# Fitting a nanobody to SdpR

An isoleucine sits among glycines in a loop of SdpR, a bacterial transcriptional repressor, offering a greasy side chain where its neighbors have none. That loop and the nearby helices form the site for the nanobody followed here. All the structures and outcomes below are computed predictions, judged at the interface, and none is a measurement.

The target: MARSPTTADAFAAIAEPRRREILGILAGGIGEAAERDVTWIVEELGWPQPQVSKHLGVLRKVGLVSVVRKGRRRMYSLNGEELRPVYEWVKAYERYWDHQLKRIKDRAEQMERESSLKERSSHSGRT

The starting nanobody: QVQLVESGGGLVQPGGSLRLSCAASRSISIFDVAGWYRQAPGKERESVASHSFFGYIKYADSVKGRFTISRDNAKNTVYLQMNSLKPEDTAVYYCTTRYFDERDKSWGQGTQVTVSS

The predicted pose of the binder on its target:
């Protein structure tokens, strides 16, 4: 009996970076398996199981994930559509946020990896 | 109803590089999932790389360090840079997306990558 989150509920839930990572890995596969048990999530993230379970509990309470019992296992899945309040808010700031998110992402992850790769391998080899 | 068009496949020598492109008919936001799958003859389709909500990126173990997924929002295009290609990478490569507000995934028609000496 999950209710749709309000904008405040959704923002509060994703304010925590670790909850954003859980959402990302649950959404990460394009494949059929949208359901993952806690053990899989623990292995994928490398976090202690109590921490994973705590954050899943928060996400479930606000409706961003669902849980279904399969035998002894609880299978979690992402309710991506319940992020719509965040999506609509971000879209109102689309130009500003797109620029900022690209800069942050590029610096923290892709820039470190891709500038190393670009310097070593890439575009110069093709031009 | 999203259309996905892959390009950039071809025949390449071992150790070579290819860059696959996937043009989408609908904008792909940071909230959407985009990815690449591949299917070799006689094998099951497998995930190669994905870019999911909030910028989470995952690679199959077999391609880590060699393949890089990226995207260009201005061109509405997702890329897969494939370096240090091996014969084992020979497959049809499929682009796929799942928009956060839709249940259905979209698949491209695929592009052949052949790594052969």
């Amino acid at each position: 009996m999950a209710r749709s989150p309000t904008t405040a509920d959704a923002f509060a839930a994703i304010a925590e970076p670790r909850r954003r990572e859980i959402l990302g890995i649950l959404a990460g596969g394009i494949g059929e398996a949208a359901e993952r048990d806690v053990t899989w999530i623990v292995e994928e993230l490398g976090w202690p199981q109590p921490q994973v379970s705590k954050h899943l509990g928060v996400l479930r309470k606000v409706g961003l994930v669902s849980v279904v019992r399969k035998g002894r296992r609880r299978m979690y899945s992402l309710n991506g559509e319940e992020l719509r309040p965040v999506y609509e808010w971000v879209k109102a700031y689309e130009r500003y946020w797109d620029h900022q998110l690209k800069r942050i992402k590029d610096r923290a992850e892709q820039m470190e990896r891709e500038s190393s790769l670009k310097e070593r391998s890439s575009h110069s080899g093709r031009t | 109803q999203v259309q996905l068009v892959e390009s950039g496949g071809g025949l390449v020598q071992p150790g070579g590089s290819l860059r696959l492109s996937c043009a989408a008919s609908r904008s792909i936001s940071i909230f959407d999932v985009a990815g690449w799958y591949r299917q070799a003859p006689g094998k099951e389709r497998e995930s190669v790389a994905s870019h999911s909500f909030f910028g989470y990126i995952k690679y199959a173990d077999s391609v880590k360090g060699r393949f890089t997924i990226s995207r260009d929002n201005a061109k509405n295009t997702v890329y897969l840079q494939m370096n240090s290609l091996k014969p084992e990478d020979t497959a049809v490569y499929y682009c796929t997306t799942r928009y956060f507000d839709e249940r259905d995934k979209s698949w491209g028609q695929g592009t052949q990558v052949t790594v052969s000496s």

Residues are numbered sequentially along each chain, without an antibody numbering scheme. At the start, the nanobody's V33, Y37, T96 and K105 surround that isoleucine, SdpR's I30. Its F31 and F100 lie against the target's helical stretch around Y87, while CDR2 reaches from target I14 to E44. Each mutant is made from the best design so far, called the reference, and compared with it.

## The helical surface around L83 and Y87

Changing F31->M and A34->L in CDR1 is predicted to be harmful. F31 rests on the target's V86, Y87 and V90, whereas A34 only grazes its I30. The mutant cannot be placed reliably on SdpR, so there are no new contacts to show which change is responsible.

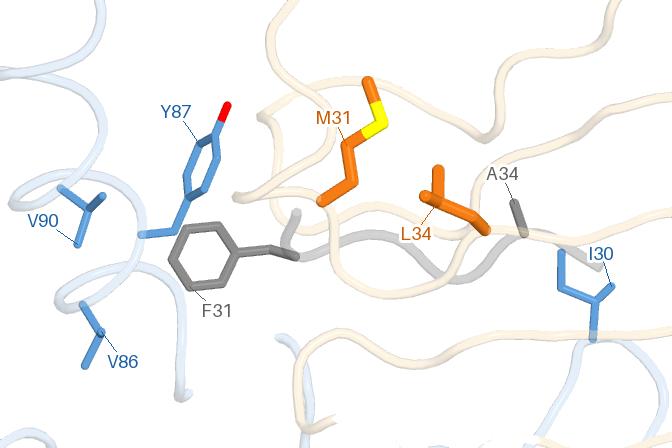
F31->M and A34->L, with old side chains in gray, new ones in orange, and target I30, V86, Y87 and V90 in blue. In every panel, a dashed line is a polar contact in that particular model; a bond that most other predictions lack is treated as absent in the text.

The pair F53->V and F100->S is also predicted to be harmful. In the reference, F53 meets SdpR's A27, L78 and L83, and F100 meets its R84 and Y87. Removing both rings probably costs hydrophobic contact, though the mutant's position is too uncertain to confirm it.

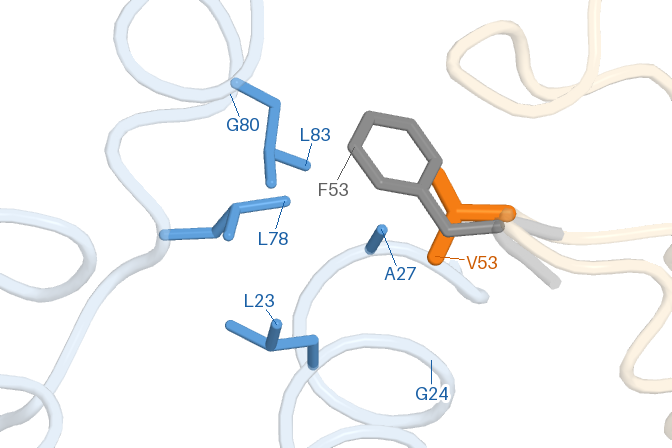
F53->V laid onto the reference pose, near target A27, L78 and L83.

Together, F53->L and Y99->L are predicted to be very helpful, and both enter the reference. L53 keeps the target's A27 and L83 and trades L78 for L23, while its neighbor F54 now reaches L83 too. Position 99 has no lasting contact before or after. A flexible leucine may fit this hydrophobic patch better than a rigid ring, but the two changes are not tested separately.

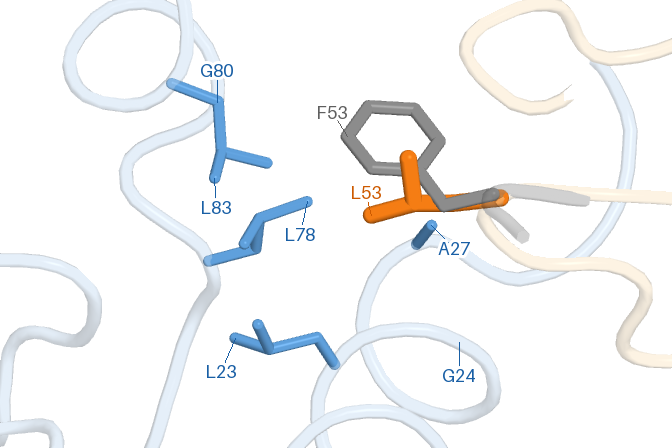
F53->L among target L23, A27, L78 and L83.

## The acidic edges and the surface between them

On its own, S27->R is predicted to be helpful, and it is carried forward. The serine has no stable partner, but the long, positively charged arginine forms a salt bridge with SdpR's E94. That apparently outweighs a new proximity between like charges, binder D101 and target E88.

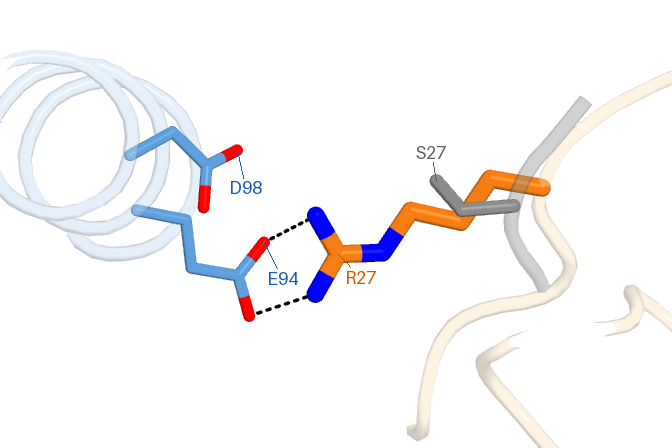
S27->R beside target E94 and D98.

F31->V is predicted to be harmful. Valine touches the target's L83, V86 and Y87 but falls short of V90, and the binder's L53 and F54 both lose L83. Hydrophobic character alone seems insufficient at position 31.

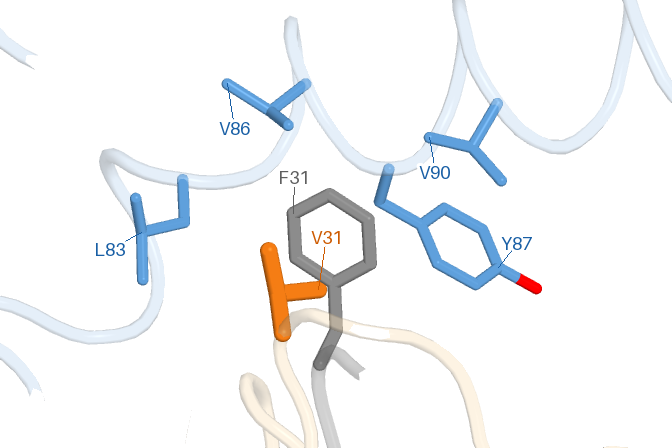
F31->V against target L83, V86, Y87 and V90.

Combining R27->S with K58->E is predicted to be very harmful. The salt bridges to SdpR's E94 and E44 both disappear, and the new glutamate puts a negative charge near E44. Repulsion plausibly adds to the cost of giving up the arginine.

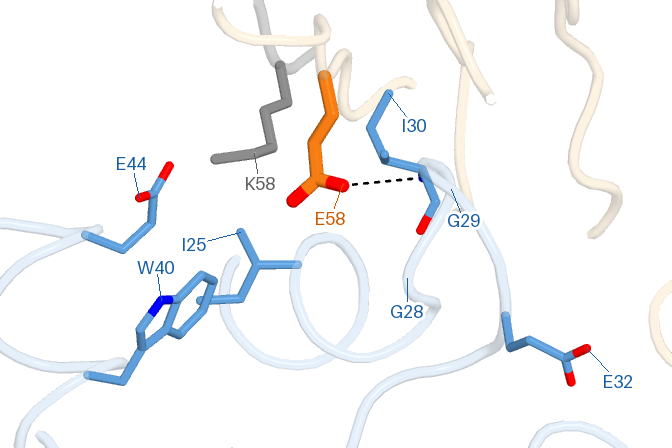
K58->E with target E44, W40 and the loop around G28.

The single change L53->Y is predicted to be very harmful. Leucine nestles among target L23, A27 and L83, but with tyrosine no dependable binding arrangement emerges. A bulky ring with a polar tip may be hard to accommodate in this greasy spot.

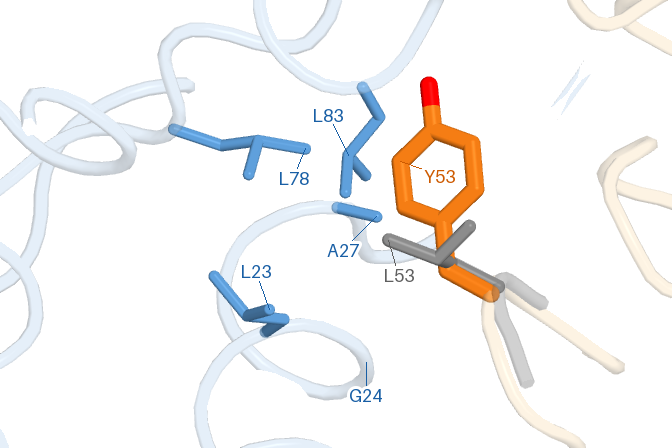
L53->Y laid onto the reference pose, near target L23, A27 and L83.

A mutant carrying R27->S and E102->S is predicted to be harmful. Position 102 has no consistent contact in either form, while the salt bridge to target E94 is lost and binder D101 lets go of target Y87. This fits the earlier benefit of adding R27 alone.

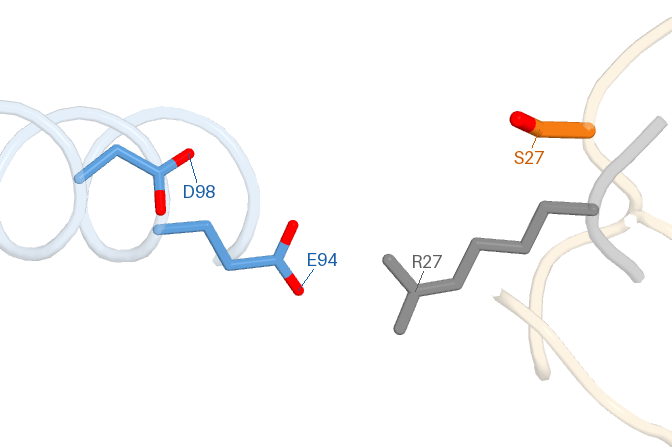
R27->S beside target E94 and D98.

Pairing R27->S with F31->L is predicted to be very harmful. The binder loses target E94 and V90, and its whole pose shifts, with V33 and Y37 giving up contacts to the I30 loop. The shorter side chain at 31 may compound the missing salt bridge.

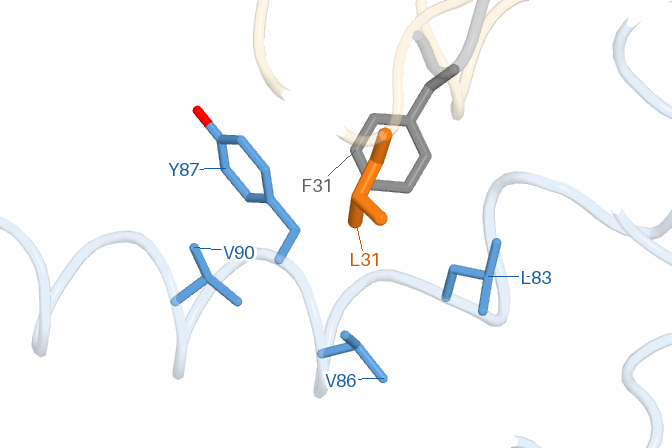
F31->L against target V86, Y87 and V90.

## The helices facing the CDR loops

F31->L with Y56->I is likewise predicted to be very harmful. Leucine again misses SdpR's V90. Y56 lies along target G24 and I25 and hydrogen-bonds to E44, whereas isoleucine touches E21 and G24 and has no hydroxyl to offer. Either loss could contribute.

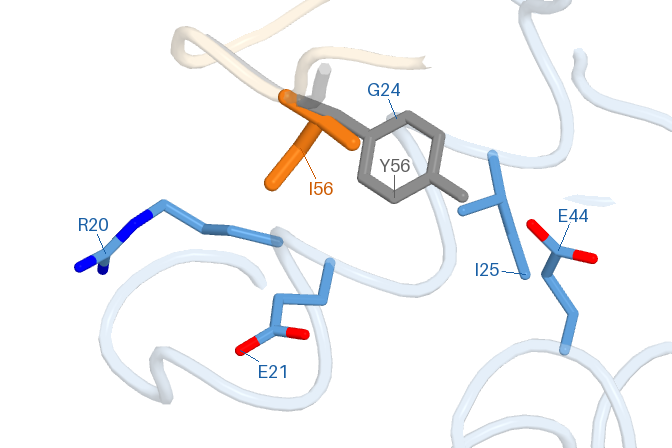
Y56->I near target E21, G24, I25 and E44.

The changes F31->T and F54->N are predicted to be very harmful as a pair. F31 covers the patch around target Y87, and F54 covers target I14, R20, L23 and L83. Small polar groups probably suit these largely hydrophobic surfaces poorly, although the mutant yields no trustworthy complex to inspect.

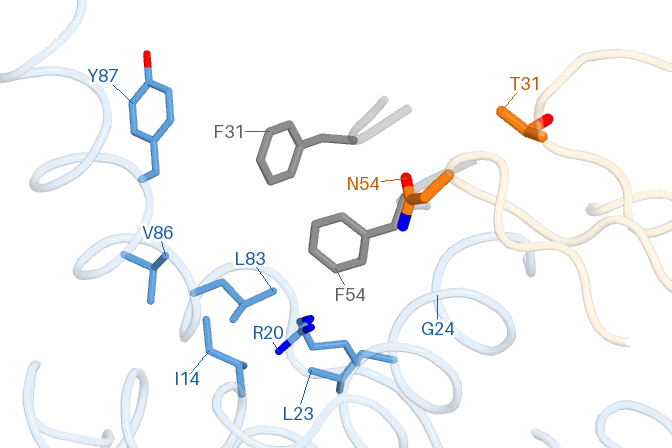
F54->N and F31->T with target I14, R20, L23, L83, V86 and Y87.

Removing a side chain with L53->G is predicted to be very harmful. Glycine keeps none of leucine's contacts with target L23, A27 and L83, and the nanobody shifts. Taken with the tyrosine result, this suggests a space that needs filling but is easily overfilled.

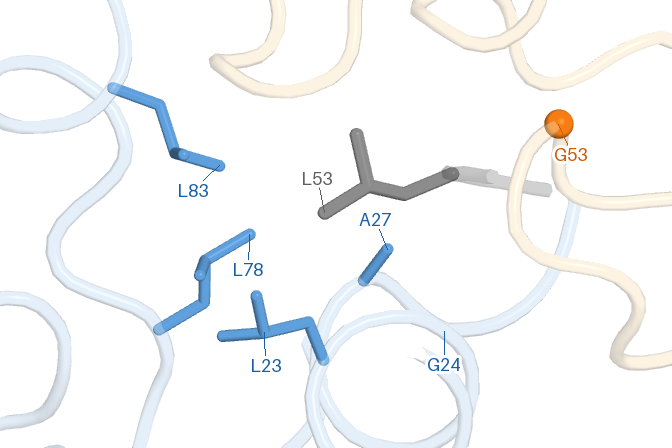
L53->G among target L23, A27 and L83.

Adding a hydroxyl with F100->Y is predicted to be harmful. Tyrosine keeps SdpR's L83, R84 and Y87 and gains a hydrogen bond to R84, but it loses G80. Elsewhere, binder Y37 no longer presses against target I30. The new bond apparently does not repay the disturbed packing.

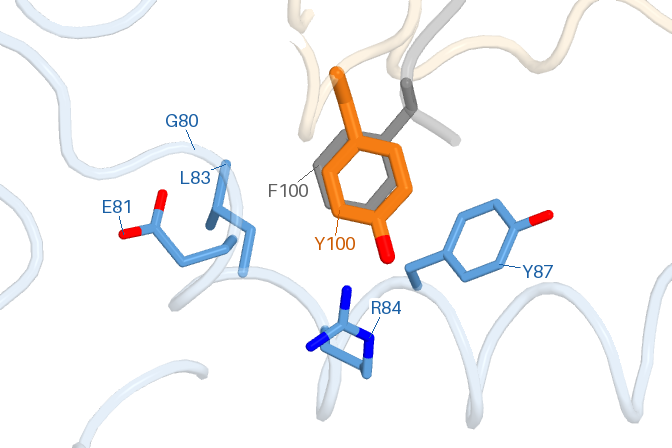
F100->Y near target G80, L83, R84 and Y87.

F31->P is predicted to be very harmful. Proline removes the ring that spans target V86, Y87 and V90, and its constrained backbone may also distort CDR1. With no credible placement for the mutant, both explanations remain inferences.

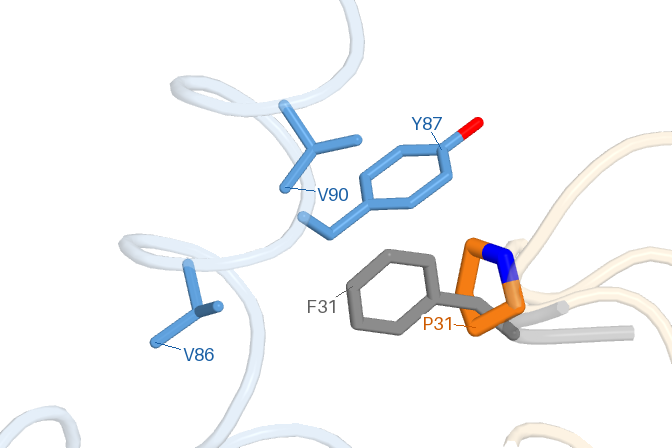
F31->P laid onto the reference pose, against target V86, Y87 and V90.

## The glycine-rich loop

V33->L is predicted to be harmless but brings no gain, so the reference keeps valine. Valine touches target G29 and I30, and leucine only I30. Either aliphatic side chain seems an adequate partner for the isoleucine.

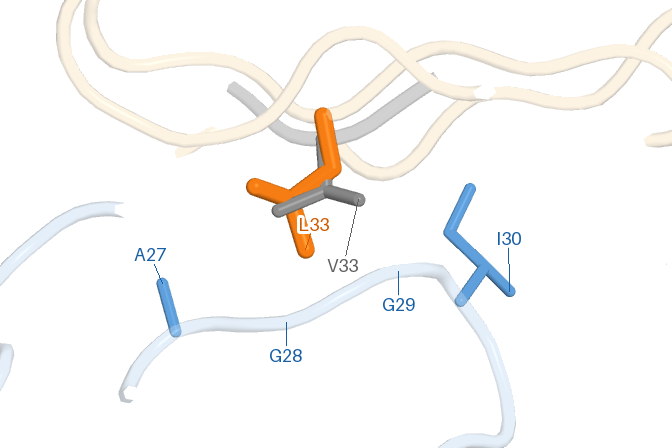
V33->L beside target A27, G28, G29 and I30.

Together, K58->L and E102->G are predicted to be helpful, and both are kept. Position 58 exchanges its salt bridge with target E44 for contact with G28, while position 102 still has no regular partner. Binder S50 now touches target G29 and hydrogen-bonds to the I30 backbone, as Y37 moves its bond from I30 to G31. Glycines leave the backbone accessible, so a closer fit to the loop may explain the gain, though neither change can claim it alone.

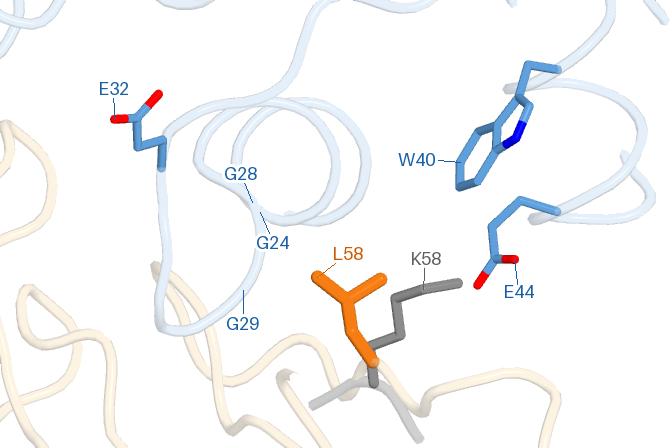
K58->L near target G24, G28, G29 and E44.

## The whole interface

That mutant is the best design overall and is predicted to be far better than the start. It carries S27->R, F53->L, K58->L, Y99->L and E102->G.

Its sequence: QVQLVESGGGLVQPGGSLRLSCAASRRISIFDVAGWYRQAPGKERESVASHSLFGYILYADSVKGRFTISRDNAKNTVYLQMNSLKPEDTAVYYCTTRLFDGRDKSWGQGTQVTVSS

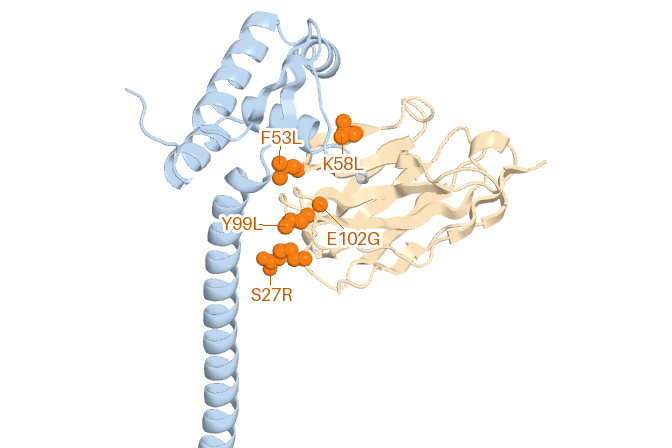
The final complex, with SdpR in pale blue, the nanobody in pale orange, and side chains that differ from the start as orange spheres.

Against SdpR's helices, the predictions favor hydrophobic side chains of the right shape. On the binder, that means phenylalanine at 31 to reach target V90, leucine at 53 between target L23, A27 and L83, and phenylalanine over tyrosine at 100. The aromatic F54 and Y56 also look worth keeping, though each is replaced only alongside F31.

At the target's I30 loop, the favored design combines nonpolar contact from V33, T96 and L58 with hydrogen bonds from Y37, S50 and R98 to the loop's backbone. Arginine is favored over serine at 27, although its salt bridge to target E94 is not among the final model's contacts. D101 pairs with target R84, while the salt bridge from position 58 appears dispensable.

The predictions disfavor shrinking the binder's F31, emptying position 53 or giving it a tyrosine, and probably placing an acid at 58 beside the target's E44.